# Reshaping a nanobody against a cyanobacterial response regulator

The target is a response regulator from Cyanophyceae, possibly just one domain of the protein, and the binder is a nanobody. Every structure and every change in binding here comes from a computer model assessing predicted interfaces, and none has been measured.

Target: MSASPRLQILLIEDNLAEARLLQEILKGSPKENFAFNHVQRLGDALTVLEKGEKFDIILLDLTLPDSQGLNSLPKLQSHPQNLPIIVLTHYQDEELALEAVRQGAQDYLVKRDVSLDILLRSLHYAIQRHCLARELARKIRP

Starting nanobody: EVQLVESGGGLVQAGGSLRLSCVASGITISGRQMAWYRQPPGNERDWVATIYNNVKVYADSVKGRFTVSRDNAKNTLYLQMNSLEPEDTATYYCWDYREDIWGQGTLVTVSS

Residues are numbered sequentially along each chain, with no antibody numbering scheme.

The starting design sits against a target helix. Its framework residue W47 rests on target L16, A17 and R20. In CDR2, V55 and V57 together cover target R20, L21, E24 and I25, while Y52 lies on L21 and I25 and hydrogen bonds to the backbone of target R112 and V114.

Target R20 also takes a hydrogen bond from the backbone of binder Y58 and a salt bridge from D60, with the binder's like-charged K63 close by. In CDR3, Y97 touches and hydrogen bonds to target H90. Each variant modifies the best design so far, called the template.

1. The first variant is Q33A/Y52R, and the predicted verdict is a loss. In the template, Q33 of CDR1 only grazes target E18 and L21, while Y52 supplies both packing and backbone hydrogen bonds. The variant cannot be placed with confidence, so there are no new contacts to read. Losing the tyrosine is a plausible cause, but the two substitutions cannot be separated.

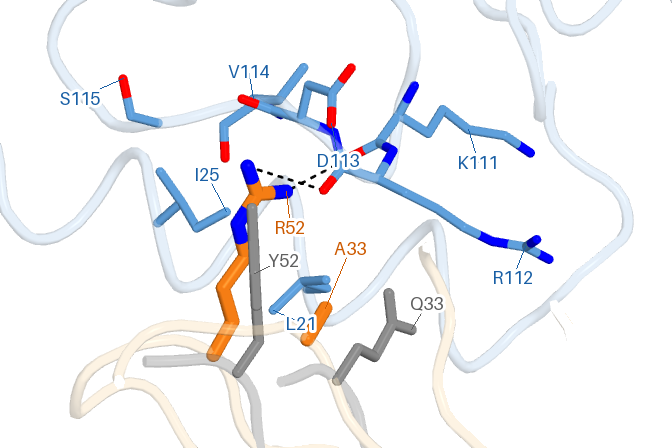
Y52R and Q33A near target L21, I25, R112 and V114, with old side chains in gray, new ones in orange and target residues in blue. In every panel, a dashed line is a polar contact in that particular model; the text follows the consensus of the predictions, so the two can differ.

2. Set against the template, V55Y is predicted to bind better. This CDR2 tyrosine touches the same target residues as the valine: L21, E24 and I25. Its broad ring probably covers more of the two hydrophobic side chains and the nonpolar stem of the glutamate. V55Y joins the template.

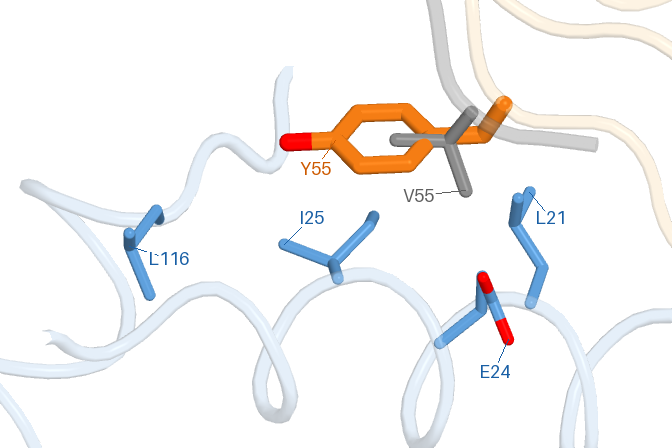
V55Y beside target L21, E24 and I25.

3. For Y52D/Y55L, the modelled affinity declines steeply. Both CDR2 rings had been lying on target L21 and I25, and without them no reliable pose emerges. An aspartate is costly to bury against hydrophobic residues, and leucine offers less surface than tyrosine, so either could contribute.

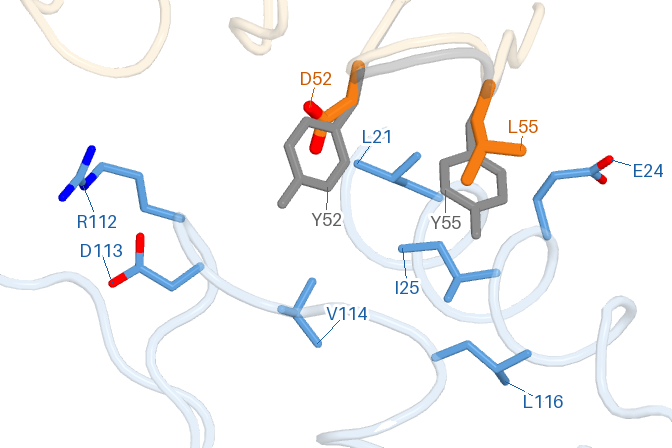
Y52D and Y55L, laid onto the template's pose, near target L21, E24, I25 and V114.

4. The Y55D variant's predicted affinity for the target falls sharply. Again the model finds no convincing placement, this time after a single substitution. Aspartate would strip the cover from target L21 and I25 and bring a negative charge next to E24, a likely double penalty.

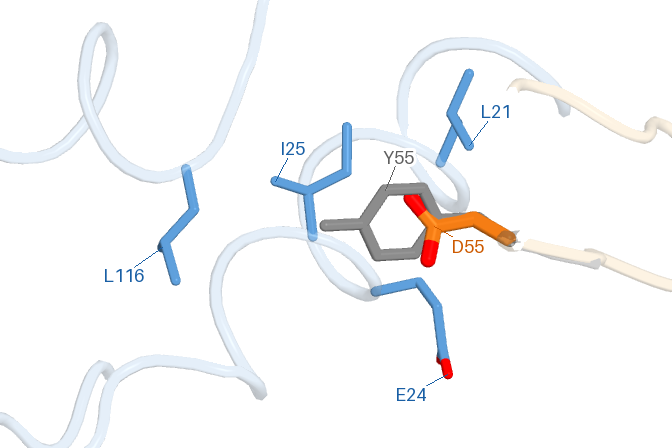
Y55D, laid onto the template's pose, with target L21, E24 and I25.

5. Next is Y58L/R98K, and the computed verdict is neutral. Binder position 58 hydrogen bonds to target R20 through its backbone, which leucine does just as tyrosine did. In CDR3, R98 had pressed against target R112, placing two positive charges close together. Lysine keeps the contact and eases that close approach, but it is still positive. The template stays as it is.

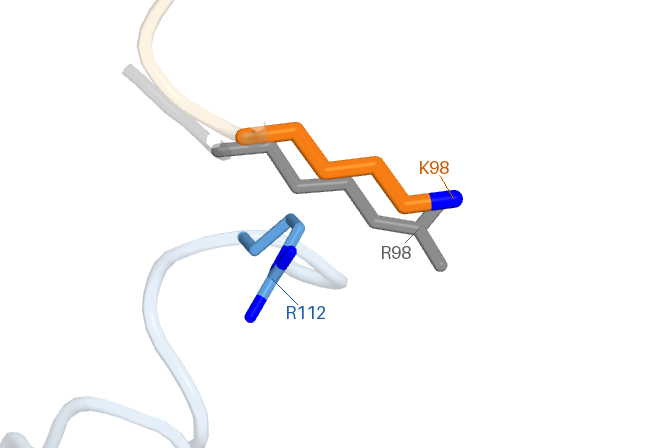
R98K next to target R112.

6. Compared with the template, T50S/V57I is predicted to bind far worse. Both CDR2 substitutions look mild: T50, which only brushes target A17, loses a methyl group, and V57, which sits on target R20, L21 and E24, gains one. Yet the pose becomes uncertain. The fit here may be tight, though the contacts do not reveal which change matters.

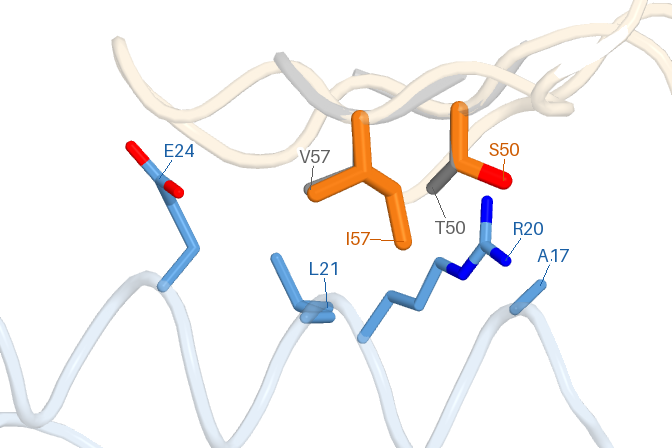
V57I and T50S, laid onto the template's pose, near target A17, R20, L21 and E24.

7. With Y52L/Y55F, the expected affinity drops a long way, and the model settles on no dependable complex. Both positions remain hydrophobic, but both lose their hydroxyls, and leucine cannot make Y52's hydrogen bonds to the backbone of target R112 and V114. Greasy side chains alone seem insufficient, although the blame cannot be assigned to one position.

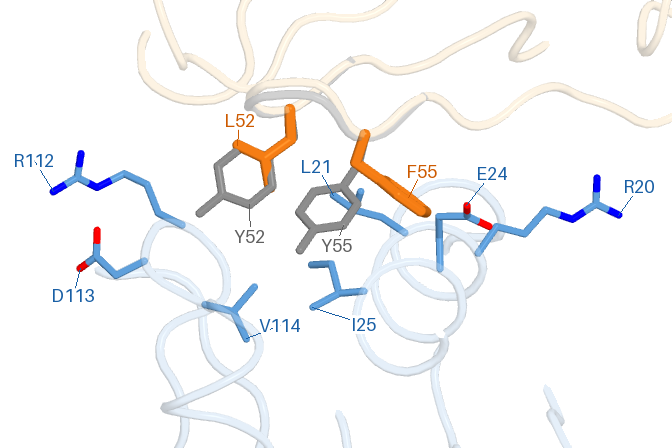
Y52L and Y55F, laid onto the template's pose, with target L21, E24, I25, R112 and V114.

8. The Y52F variant's modelled affinity decreases. Phenylalanine keeps the packing on target L21, I25 and V114, but the hydrogen bonds to the backbone of R112 and V114 disappear. Since only the hydroxyl is removed, this is good evidence that position 52 benefits from a polar tip that reaches the target's main chain.

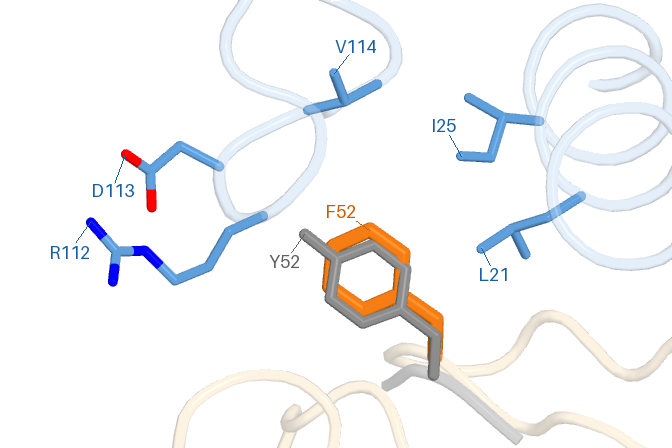
Y52F among target L21, I25, R112 and V114.

9. For R98Y, the predicted verdict is a gain. The tyrosine still lies against target R112, now without the charge repulsion, and adds a hydrogen bond to that residue's backbone. Aromatic rings are good partners for arginine, which may explain why this helps where lysine, in its paired variant, showed no benefit. Binder Y52 gives up its own bond to the R112 backbone. R98Y is carried forward alongside V55Y.

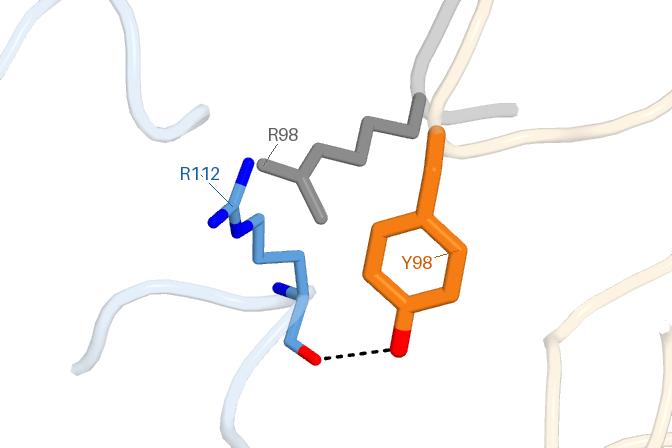
R98Y against target R112.

10. Y52L/Y55I is judged by the model to bind worse than the template. Isoleucine at 55 touches target L21, E24 and I25, so that patch stays occupied. Leucine at 52 reaches only L21, losing the packing on target I25 and V114 and the hydrogen bond to the V114 backbone. That retreat is the likelier cause, though the smaller residue at 55 may share in it.

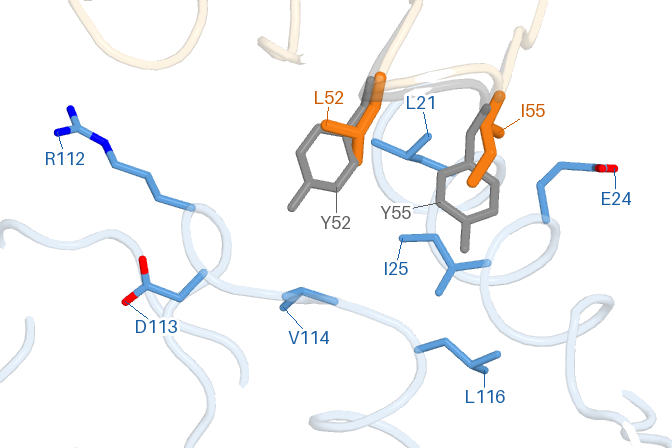
Y55I and Y52L with target L21, E24, I25 and V114.

11. For Y52K/E99D, the predicted affinity improves. Lysine gives up the tyrosine's packing on target I25 and V114, but its long stem rests on L21 and its amino group hydrogen bonds to the backbone of both K111 and V114. Binder Q33 also gains a hydrogen bond to target E18.

Position 99 in CDR3 has no lasting target contact before or after, so the contacts point to the lysine, although no variant tests it alone. Both substitutions enter the template.

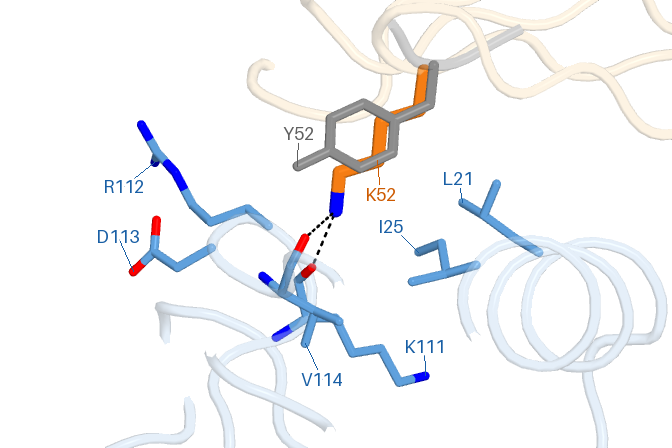
Y52K near target L21, K111 and V114.

12. The Y97H variant's computed affinity is maintained. The tyrosine had hydrogen bonded to target H90 and leaned on R112, whereas histidine makes only glancing contact with E18. Giving up those interactions costs nothing evident, suggesting that they contribute little overall. The template keeps Y97.

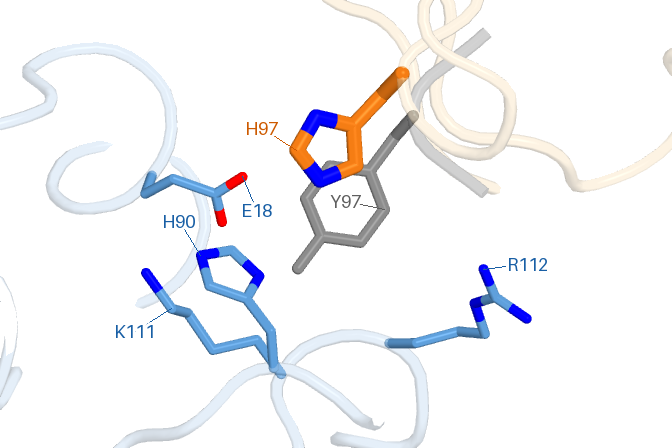
Y97H with target E18, H90 and R112.

13. Q33E/Y98A receives a predicted verdict of a loss. Glutamate at 33 still touches target L21, but the hydrogen bond to E18 gives way to two neighboring negative charges. Alanine at 98 hardly reaches target R112, where the ring had rested. Either change could hurt, and a new contact between binder T50 and target L21 does not make up for them.

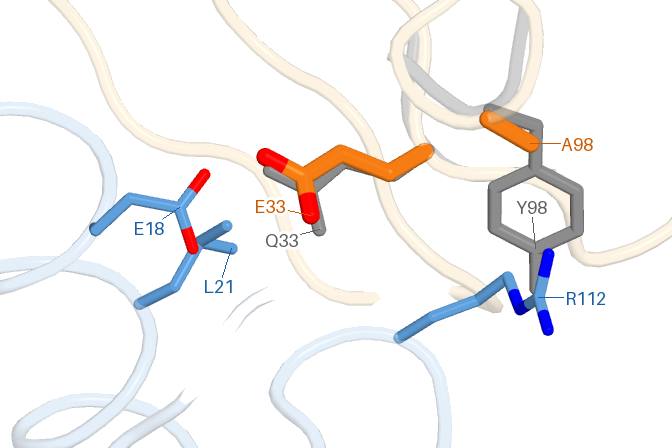
Q33E and Y98A near target E18, L21 and R112.

14. Against the template, T50R is expected to bind much worse, and its pose cannot be trusted. The threonine makes only faint contact with target A17, but a light contact need not mean spare room. A long, charged arginine probably cannot fit between the nanobody and the helix.

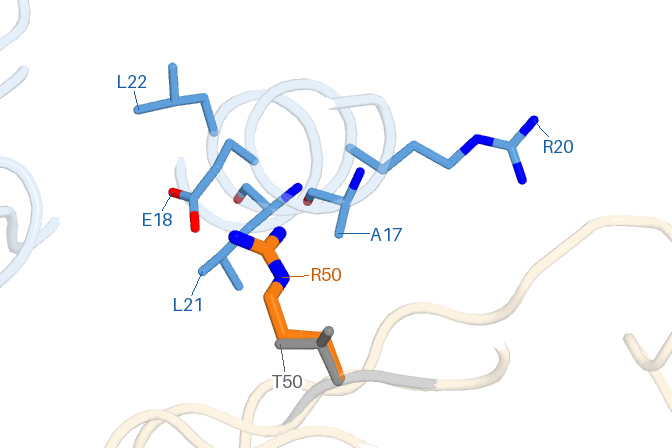
T50R, laid onto the template's pose, by target A17, E18, R20 and L21.

15. For A59W, the modelled affinity holds steady. The alanine at the end of CDR2 just skims target R20, and tryptophan reaches over to L16. This edge of the interface apparently has room for bulk without rewarding it, so the substitution is not kept.

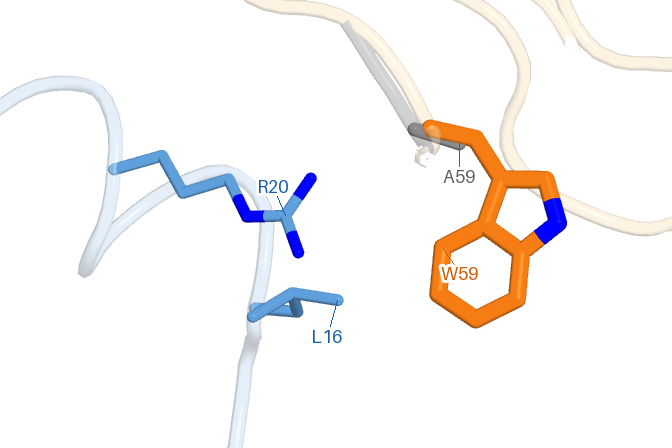
A59W beside target L16 and R20.

16. The Y58W/Y97E variant's predicted affinity increases. Tryptophan at 58 retains the backbone hydrogen bond to target R20. Glutamate at 97 trades the tyrosine's bond to target H90 and its packing on R112 for a salt bridge with R112.

Nearby, the backbone of binder Y98 gains a hydrogen bond to R112 and T50 settles onto target L21, while K52 loses its bond to the V114 backbone. The new charge pair is the most natural explanation, but neither substitution is tested alone. Both join the template.

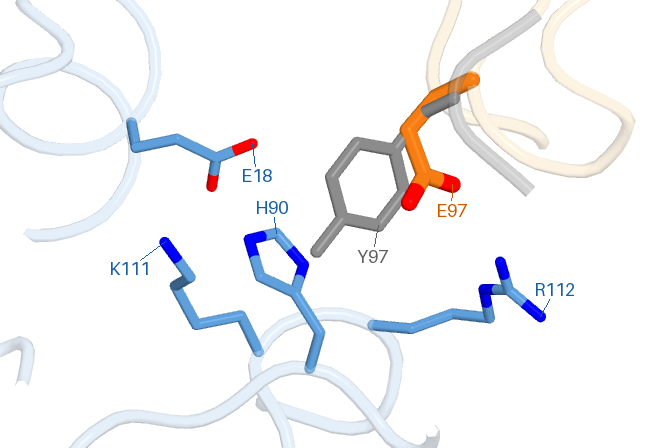
Y97E with target E18, H90, K111 and R112.

17. For Y98Q, the computed verdict is neutral. Glutamine still lies against target R112, although the hydrogen bond from the binder's backbone is lost. In this template a ring appears optional, and an uncharged side chain long enough to reach the arginine may be enough. Y98 stays.

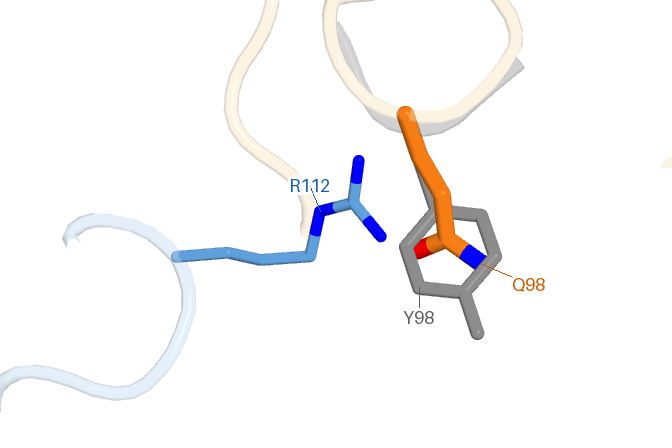
Y98Q next to target R112.

The best design overall comes from variant 16 and carries Y52K/V55Y/Y58W/Y97E/R98Y/E99D. It is predicted to bind far better than the starting nanobody, with a confidently modelled interface.

Final nanobody: EVQLVESGGGLVQAGGSLRLSCVASGITISGRQMAWYRQPPGNERDWVATIKNNYKVWADSVKGRFTVSRDNAKNTLYLQMNSLEPEDTATYYCWDEYDDIWGQGTLVTVSS

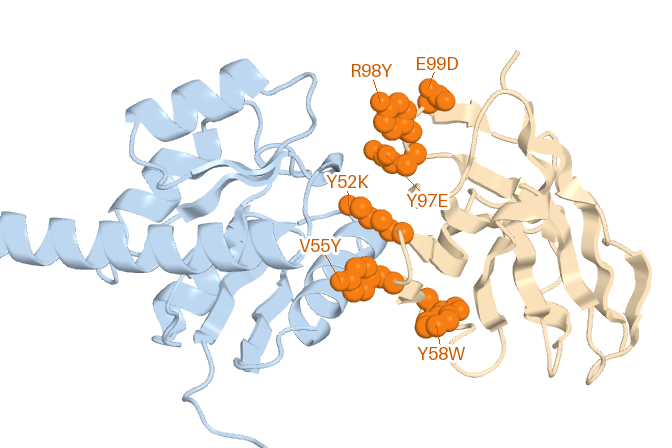
The final complex, with the target in pale blue, the binder in pale orange and side chains that differ from the start as orange spheres.

So what does this target want? Along its helix, from L16 to I25, the predictions favor close, largely nonpolar cover. Binder W47, T50 and V57 supply part of it, and tyrosine does better than valine at 55. Target R20 is held by D60 and by the backbone of position 58, whose side chain seems free to vary.

At binder position 52, the predictions favor a long side chain that lies on target L21 and offers a hydrogen bond donor to the backbone around K111 to V114. Tyrosine does this, and so does the lysine of the best design, though the variant carrying arginine fares worse. Around target R112, they favor an acid at 97 and a sizeable uncharged residue at 98. Glutamine at 33 provides a neutral partner for target E18.

The modelled outcomes argue against acids facing target E18 or E24, a positive charge facing R112, a purely hydrophobic residue at 52 and a large charged one at 50. Even conservative changes at 50 and 57 deserve caution when made together.